# Fitting a Nanobody to a MaoC-like Domain

A protein surface that mixes hydrophobic side chains with exposed backbone poses a double problem. A binder must cover the nonpolar groups closely while supplying hydrogen bond partners for any polar groups it takes away from water. The target here, a MaoC-like domain-containing protein from Pseudomonadota, presents such a site: helices bearing aromatic and methionine side chains lie beside a β-strand.

Target sequence: MSYAAGEALPPFVIESVSPDAMKQWAVFLADPNPIHLNVEVVKAKGLGDRVINQGPINVAYMMNMLMAAFPDGRIERMESRFLDNVYGGEKAVVSGTVTAVDGDRIDCAVQLDVDGRGTVNSATATIELTR

Starting nanobody: EVQLQASGGGFVQPGGSLRLSCAASGATNRVALIGWFRQAPGKEREFVSAIFWDGVNLHYYADSVKGRFTISRDNSKNTVYLQMNSLRAEDTATYYCAWGDITPFSIDWDYWGQGTQVTVSS

A model of the two together, with the target as the first chain:
């Protein structure tokens, strides 16, 4: 698949952010913050009434979109910026654009948007197409 | 199909160091973690450390090894390393490397290497 600079990548939709995925990630992240697993803590902190995604899950959504768009490539570099929380049950969409093409190297801008709340995560990435 | 070859185990005194290697072949260009688990006799297998396979520089450690173990990746050799410092008797186990495909819903640890024995004894 070939994309030109300025071209939009196919979006990747998360119909409902999964609290079950948060439980699986908690095993490996060693993240003691209970806002990812315990709704009562989220409420007590004034953050709403749904658990909050760990940051690496947001990154993984964006990585999955890139790998779907570039099945013959790999992510050489990715830097992300966390802008807002992502809550269990929300619909999120990853979208992206090609910002540069240099032979087998593709630069992309990527964002994770939540329905009704706008962009919650952004990233830049470099894809190396495999030969 | 991913195939993993773990090596580098051995006998070491408490306080010593070892470096484990996990060479991957047949790896896909998919979102994945490559990681280390260990199992001591009579205990359940436990997570030790993991790193993203591709160019995202994020890595994870179990609390019991933080500050003592370091995971790293050499893309030119398709190999992940676990540098184990300040080893203790409780680190004695068979160490396994594993490949975990990542979806929005799960980490699927479906591919495992052969174990390599680490023994920490005076």
């Amino acid at each position: 698949m070939s994309y030109a600079a300025g071209e939009a990548l196919p979006p990747f939709v998360i119909e409902s952010v999964s609290p079950d995925a948060m439980k699986q990630w908690a095993v490996f992240l060693a993240d003691p913050n209970p806002i990812h697993l315990n709704v009562e803590v989220v409420k007590a902190k004034g953050l709403g009434d749904r658990v909050i995604n760990q940051g690496p899950i947001n990154v993984a959504y964006m990585m999955n979109m890139l790998m779907a768009a570039f099945p013959d490539g790999r992510i050489e570099r990715m830097e992300s910026r966390f802008l807002d929380n992502v809550y269990g049950g929300e619909k999120a969409v990853v979208s992206g654009t090609v910002t540069a093409v240099d032979g087998d190297r593709i630069d992309c801008a990527v964002q994770l948007d939540v329905d009704g709340r706008g962009t919650v995560n952004s990233a830049t990435a470099t894809i190396e197409l495999t030969r | 199909e991913v195939q993993l070859q773990a090596s580098g185990g051995g006998f070491v005194q408490p306080g010593g160091s070892l470096r484990l290697s996990c060479a991957a072949s047949g790896a896909t260009n998919r979102v994945a973690l490559i990681g280390w688990f260990r199992q001591a006799p009579g205990k359940e297998r436990e997570f030790v450390s993991a790193i993203f396979w591709d160019g995202v520089n994020l890595h994870y450690y179990a609390d019991s090894v933080k500050g003592r173990f370091t995971i790293s990746r050499d893309n030119s050799k398709n190999t992940v390393y676990l540098q184990m410092n300040s080893l203790r008797a409780e680190d004695t186990a068979t160490y396994y490397c594993a490949w975990g495909d990542i979806t929005p819903f799960s980490i699927d640890w479906d591919y495992w290497g052969q174990g390599t024995q680490v023994t920490v004894s005076s």

Every structure and every effect on binding described here comes from calculation rather than experiment. Each round mutates the best design so far, called the reference, and is judged against it. Target residues are always identified as such; all others belong to the nanobody, whose binding loops are CDR1, CDR2 and CDR3.

## CDR2 and neighboring CDR1

Round 1 makes Phe52Gln in CDR2, replacing a ring that rests against target Trp25 and Met63. The variant is predicted to bind much more weakly, and no reliable complex emerges. A polar amide is probably a poor substitute for a phenyl ring among these hydrophobic neighbors.

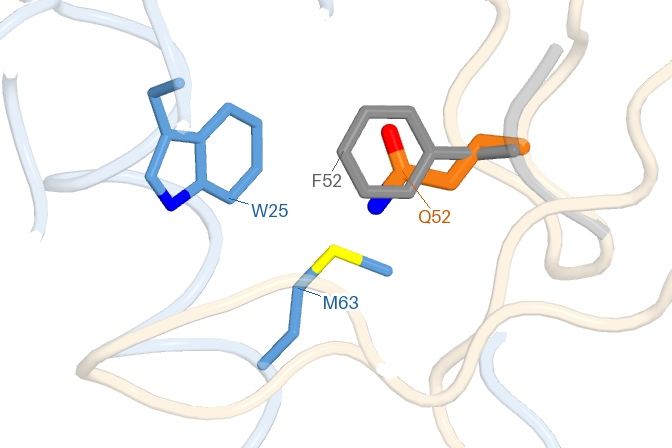
Phe52Gln beside target Trp25 and Met63, with the old side chain in gray, the new one in orange and target residues in blue. These views use one predicted model apiece and draw its polar contacts as dashes; the text counts only contacts that most of the models share.

Round 2 makes Asn57Asp at a CDR2 position with no persistent target contact. The calculation favors it, and it becomes the reference. Asp57 has no steady partner either, but Asn29 in CDR1 gains a hydrogen bond to the backbone of target Pro71. The added charge may act indirectly; local contacts do not explain the gain.

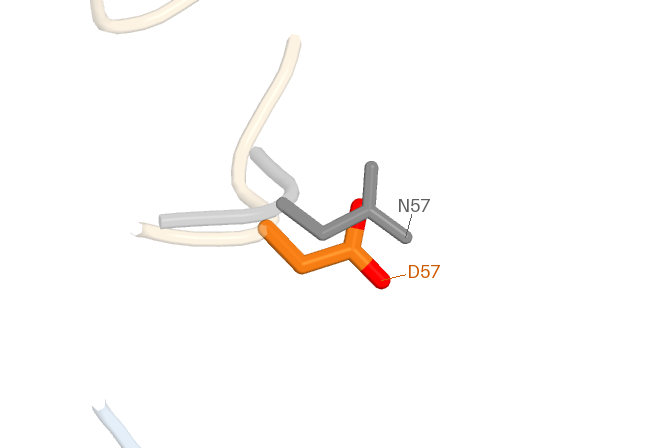
Asn57Asp, with no target residue near enough to be drawn.

Round 3 pairs Asn29Phe with Asp54Asn. Asn29 touches target Pro71 and bonds to its backbone, while Asp54 in CDR2 lies against target Ile75. The result is a large predicted loss, with no dependable binding geometry. A phenyl ring cannot supply the amide's hydrogen bond, a plausible cause, although neither mutation is tested alone.

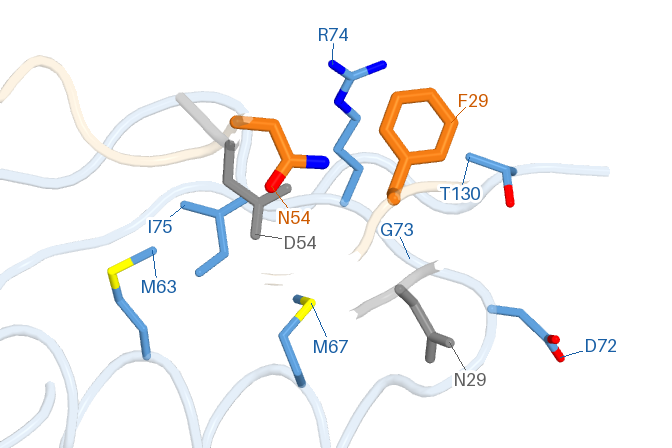
Asn29Phe and Asp54Asn laid onto the reference pose, near target Met63, Met67, Gly73, Arg74 and Ile75.

Round 4 makes Leu58Ile where CDR2 meets target Val59. The mutation is expected to reduce affinity. Ile58 still meets that valine, but other contacts shift: framework Phe47 gains target Leu29, Phe52 gains target Pro56, and Pro104 in CDR3 loses target Ile14. Moving the side chain's branch closer to the backbone may alter how the nanobody sits.

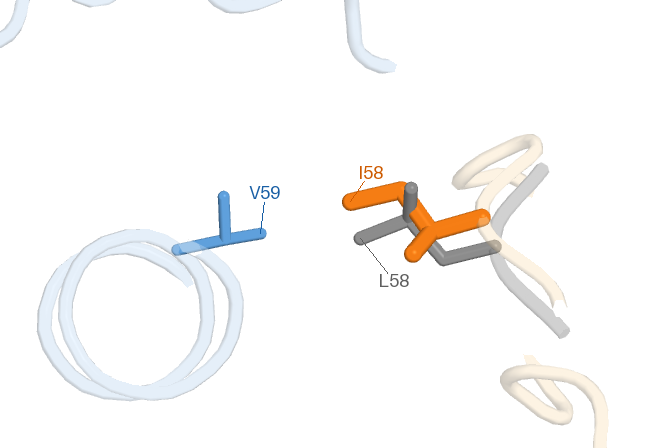
Leu58Ile beside target Val59.

## Backbone bonds and the CDR3 contact surface

Round 5 combines Gly55Leu with Phe105Asp. Gly55 in CDR2 forms a backbone-to-backbone hydrogen bond with target Ile75, and the backbone of Phe105 in CDR3 bonds to target Gln24. The calculation strongly disfavors the pair and cannot place the variant with confidence. Leucine may crowd the close approach between the chains, though this round cannot separate the two mutations.

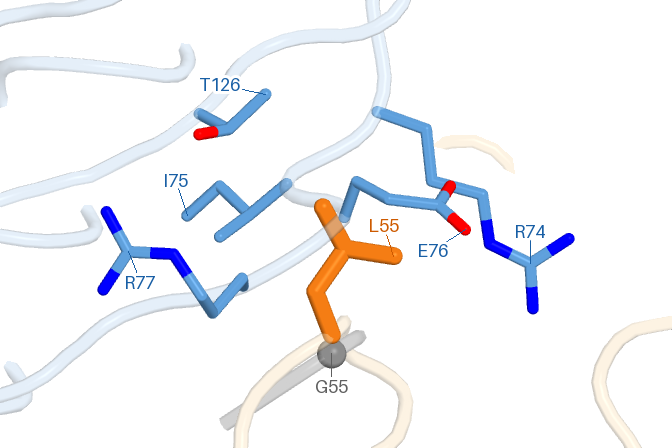
Gly55Leu laid onto the reference pose, near target Arg74, Ile75, Glu76 and Arg77.

Round 6 introduces Ile102Arg and Ile107Val in CDR3. Both isoleucines contact target Trp25; Ile107 also touches target Phe28 and bonds through its backbone to target Gln24. By the model, this variant is far less likely to bind, and its placement is uncertain. Burying a charge, trimming a hydrophobic contact, or both could be responsible.

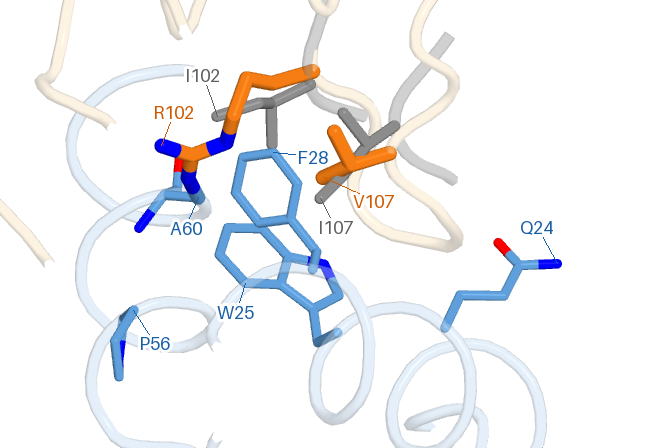
Ile102Arg and Ile107Val among target Gln24, Trp25, Phe28, Pro56 and Ala60.

Round 7 makes Ile102Asn alone, again changing a partner of target Trp25. A large predicted loss follows, without a trustworthy complex. Since asparagine is neutral, polarity even without charge seems poorly tolerated beside this indole ring.

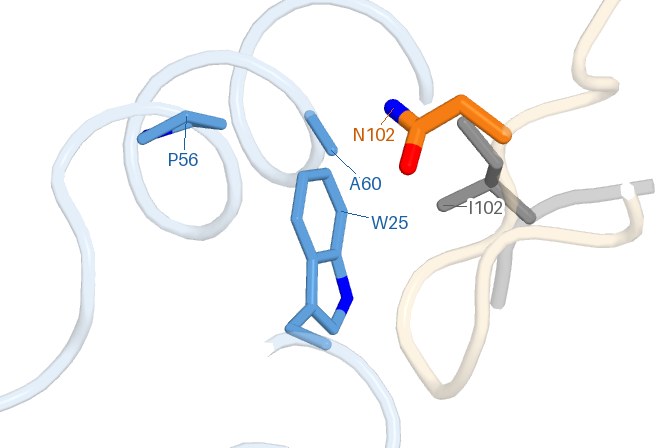
Ile102Asn near target Trp25, Pro56 and Ala60.

Round 8 joins Ser106Gly to Ile107Pro. Ser106 only grazes target Gln24, whereas Ile107 bonds to it and covers target Trp25 and Phe28. The pair is expected to reduce affinity sharply, and no clear binding mode remains. Glycine loosens a backbone, while proline restricts it and lacks an amide hydrogen, so either could disturb the shape of CDR3.

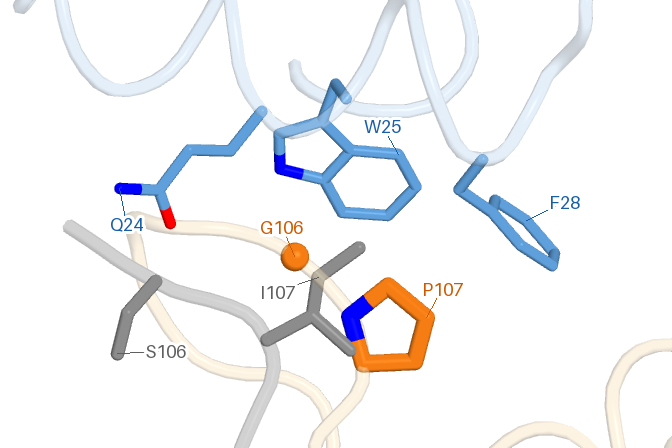
Ser106Gly and Ile107Pro beside target Gln24, Trp25 and Phe28.

## Between the target's helices and strands

Round 9, still built on the Asn57Asp reference, makes Phe52Met at the contact with target Trp25 and Met63. Binding is predicted to be much weaker, and the model settles on no convincing arrangement. Methionine is nonpolar but flexible, which suggests that the ring's flat, rigid shape matters as well as its hydrophobicity.

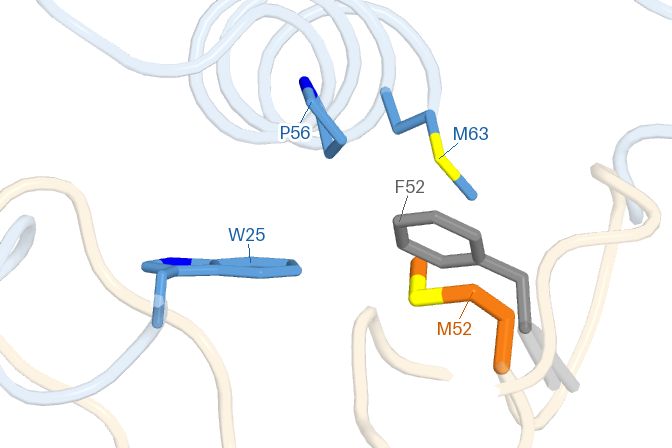
Phe52Met near target Trp25, Pro56 and Met63.

Round 10 combines Asn29Ser with Asp54Asn, changing the partners of target Pro71 and Ile75, respectively. The calculation disfavors the pair. Ser29 bonds to the backbones of target Pro71 and Gly73, and Asn54 touches target Met63 and Ile75, while Pro104 loses target Ile14. Added contacts thus need not improve a design. Because Asp54Asn also appears in round 3, the milder loss here suggests that position 29 accepts a small polar group better than a bulky ring.

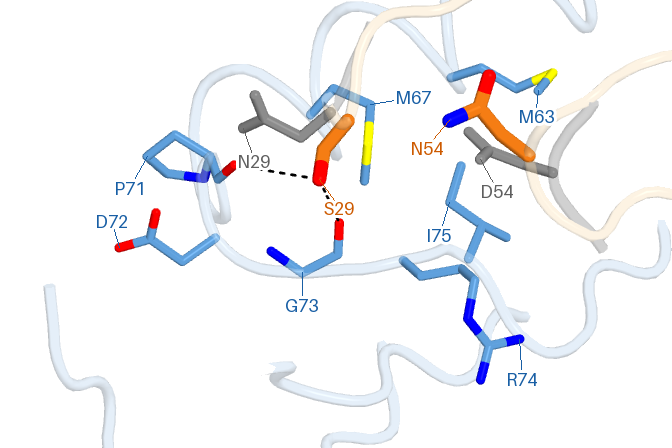
Asn29Ser and Asp54Asn near target Met63, Pro71, Gly73 and Ile75.

Round 11 makes Phe52Ile and Pro104Leu. Phe52 adjoins target Trp25 and Met63, and Pro104 nestles among target Phe12, Ile14 and Tyr61. The variant is far less likely to bind, by the model, and has no well-defined position on the target. Both replacements are hydrophobic, so poor shape or the loss of proline's rigidity is the likelier explanation.

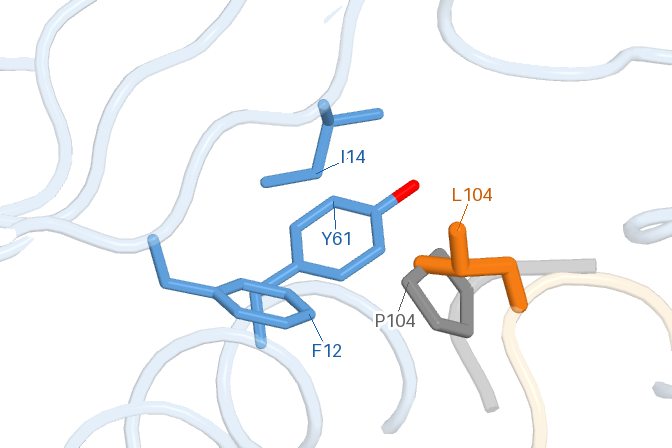
Pro104Leu among target Phe12, Ile14 and Tyr61.

Round 12 makes Gly55Trp at the backbone pairing with target Ile75. The predicted loss is large, leaving no credible complex to inspect. Together with round 5, this suggests that the position needs glycine's small size or its freedom to adopt unusual backbone angles.

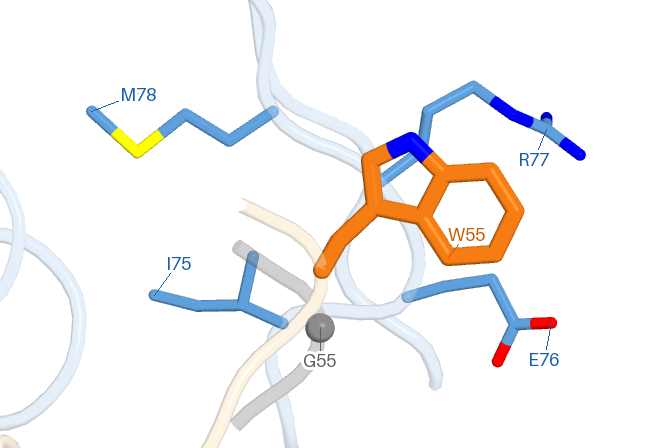
Gly55Trp beside target Ile75, Glu76, Arg77 and Met78.

## The strand edge and the aromatic patch

Round 13 pairs Asp54His, at the contact with target Ile75, with Ile102Val, at the contact with target Trp25. The variant is predicted to bind more tightly and becomes the reference. His54 lies against target Met67 and Arg74 and bonds to the backbone of target Ile75. The Val102 backbone bonds to target Asn64, and Asn29 gains a bond to the backbone of target Gly73, while the nanobody's Asn75 loses its hydrogen bond and packing with target Arg74. Histidine may suit the strand edge by offering both a flat face and a hydrogen bonding group, and valine preserves the branched hydrocarbon character that arginine and asparagine lack. Neither mutation can be credited alone.

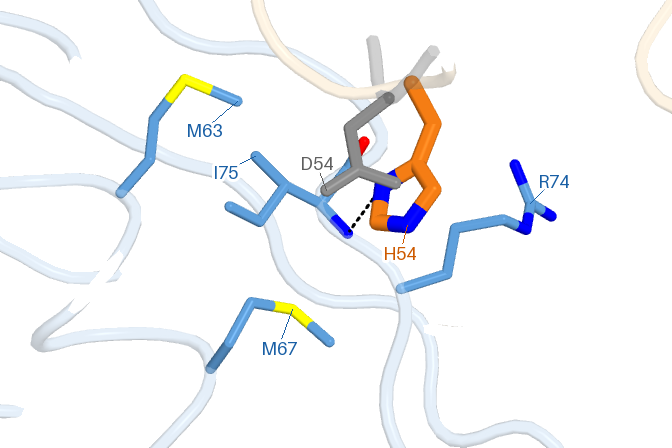
Asp54His near target Met63, Met67, Arg74 and Ile75.

Round 14 makes Phe105Asp and Trp109Leu in CDR3. Phe105 bonds to target Gln24 through its backbone, and Trp109 leans on target Phe28. The result is a predicted gain, and both mutations join the reference. Asp105 only brushes target Ser18, Ala21 and Gln24, while Leu109 retains target Phe28. Ala50 now touches that ring as well, and Phe47 moves from it to target Leu29 and Ala30. Asn29 loses its bond to target Pro71, and His54 loses target Met67.

The smaller leucine may permit this repacking, and aspartate may suit a largely exposed position. The presence of Phe105Asp in a favored variant also points toward Gly55Leu as the problem in round 5, although the backgrounds differ.

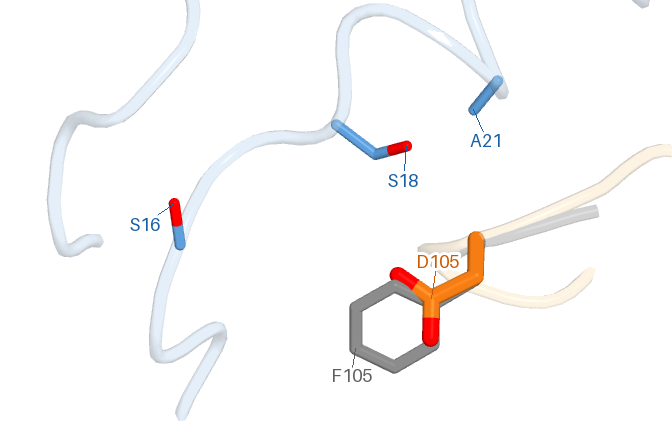
Phe105Asp near target Ser16, Ser18 and Ala21.

Round 15 combines Phe52Leu with Ile107Tyr. Phe52 now contacts target Pro56 and Met63, while Ile107 lies across target Gln24, Trp25 and Phe28 and keeps its backbone hydrogen bond. The pair is strongly disfavored by the calculation, which yields no reliable complex. Leucine may fail to fill the ring's space, and tyrosine may be too large for the isoleucine site.

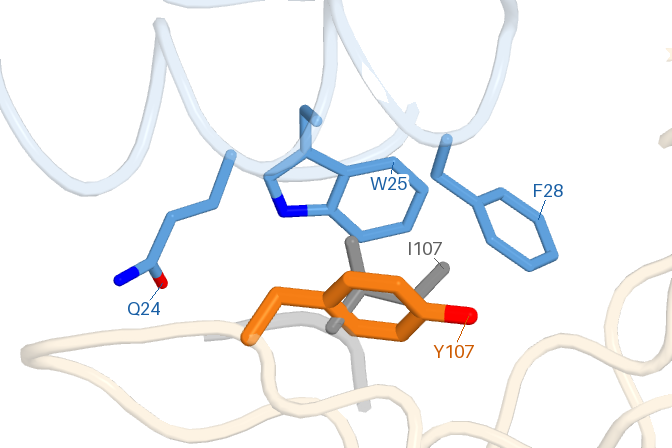
Ile107Tyr beside target Gln24, Trp25 and Phe28.

Round 16 repeats Phe52Gln in the current reference, where the ring meets target Pro56 and Met63. The mutation is expected to reduce affinity, though less severely than in round 1. A defined complex persists, with Gln52 touching target Met63. Asn29 regains its bond to target Pro71 and Phe47 regains target Phe28, but Val56, Leu58 and Ile107 lose their packing against target Met63, Val59 and Gln24, respectively. The ring appears to support surrounding contacts, and the intervening mutations may cushion its removal.

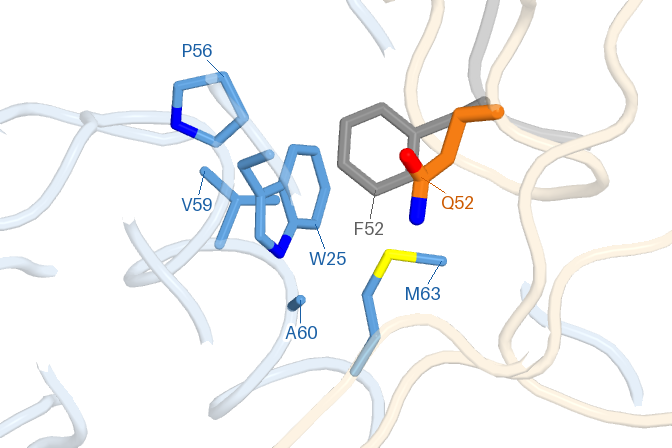
Phe52Gln among target Trp25, Pro56, Val59, Ala60 and Met63.

## The interface as a whole

The best design is the round 14 reference, carrying Asp54His, Asn57Asp, Ile102Val, Phe105Asp and Trp109Leu. The calculation strongly favors it over the starting nanobody and models its interface with confidence.

Final sequence: EVQLQASGGGFVQPGGSLRLSCAASGATNRVALIGWFRQAPGKEREFVSAIFWHGVDLHYYADSVKGRFTISRDNSKNTVYLQMNSLRAEDTATYYCAWGDVTPDSIDLDYWGQGTQVTVSS

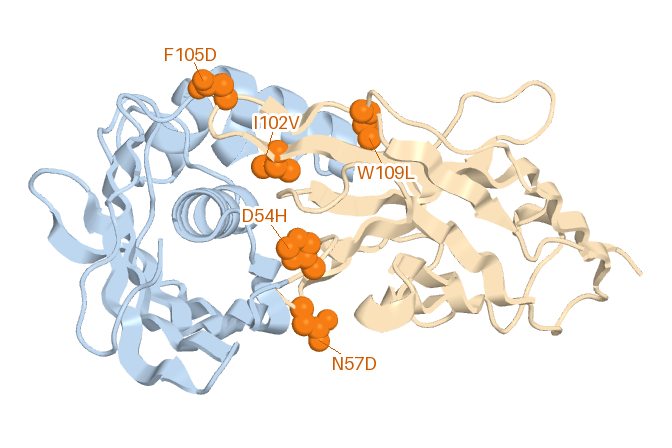
The final complex, with the target in pale blue, the nanobody in pale orange and side chains that differ from the start as orange spheres.

The predictions favor closely fitted hydrophobic side chains over the target's helices. Phenylalanine at 52 meets target Pro56 and Met63, flanked by Val56 and Leu58 on target Val59. Branched aliphatic residues at 102, 107 and 109 cover target Trp25 and Phe28, and Pro104 fits against target Phe12, Ile14 and Tyr61.

Along the strand, the predictions favor hydrogen bonds to the target's backbone: glycine at 55 and histidine at 54 for target Ile75, and asparagine at 29 for target Gly73. Aspartate is accommodated at 57 and 105, where direct contact is minimal. By the model, a binder should avoid bulk at 55, polar side chains at 102 and replacement of the ring at 52. Changes to Asn29, Pro104 and Ile107 also look unfavorable, though that evidence comes only from paired mutations.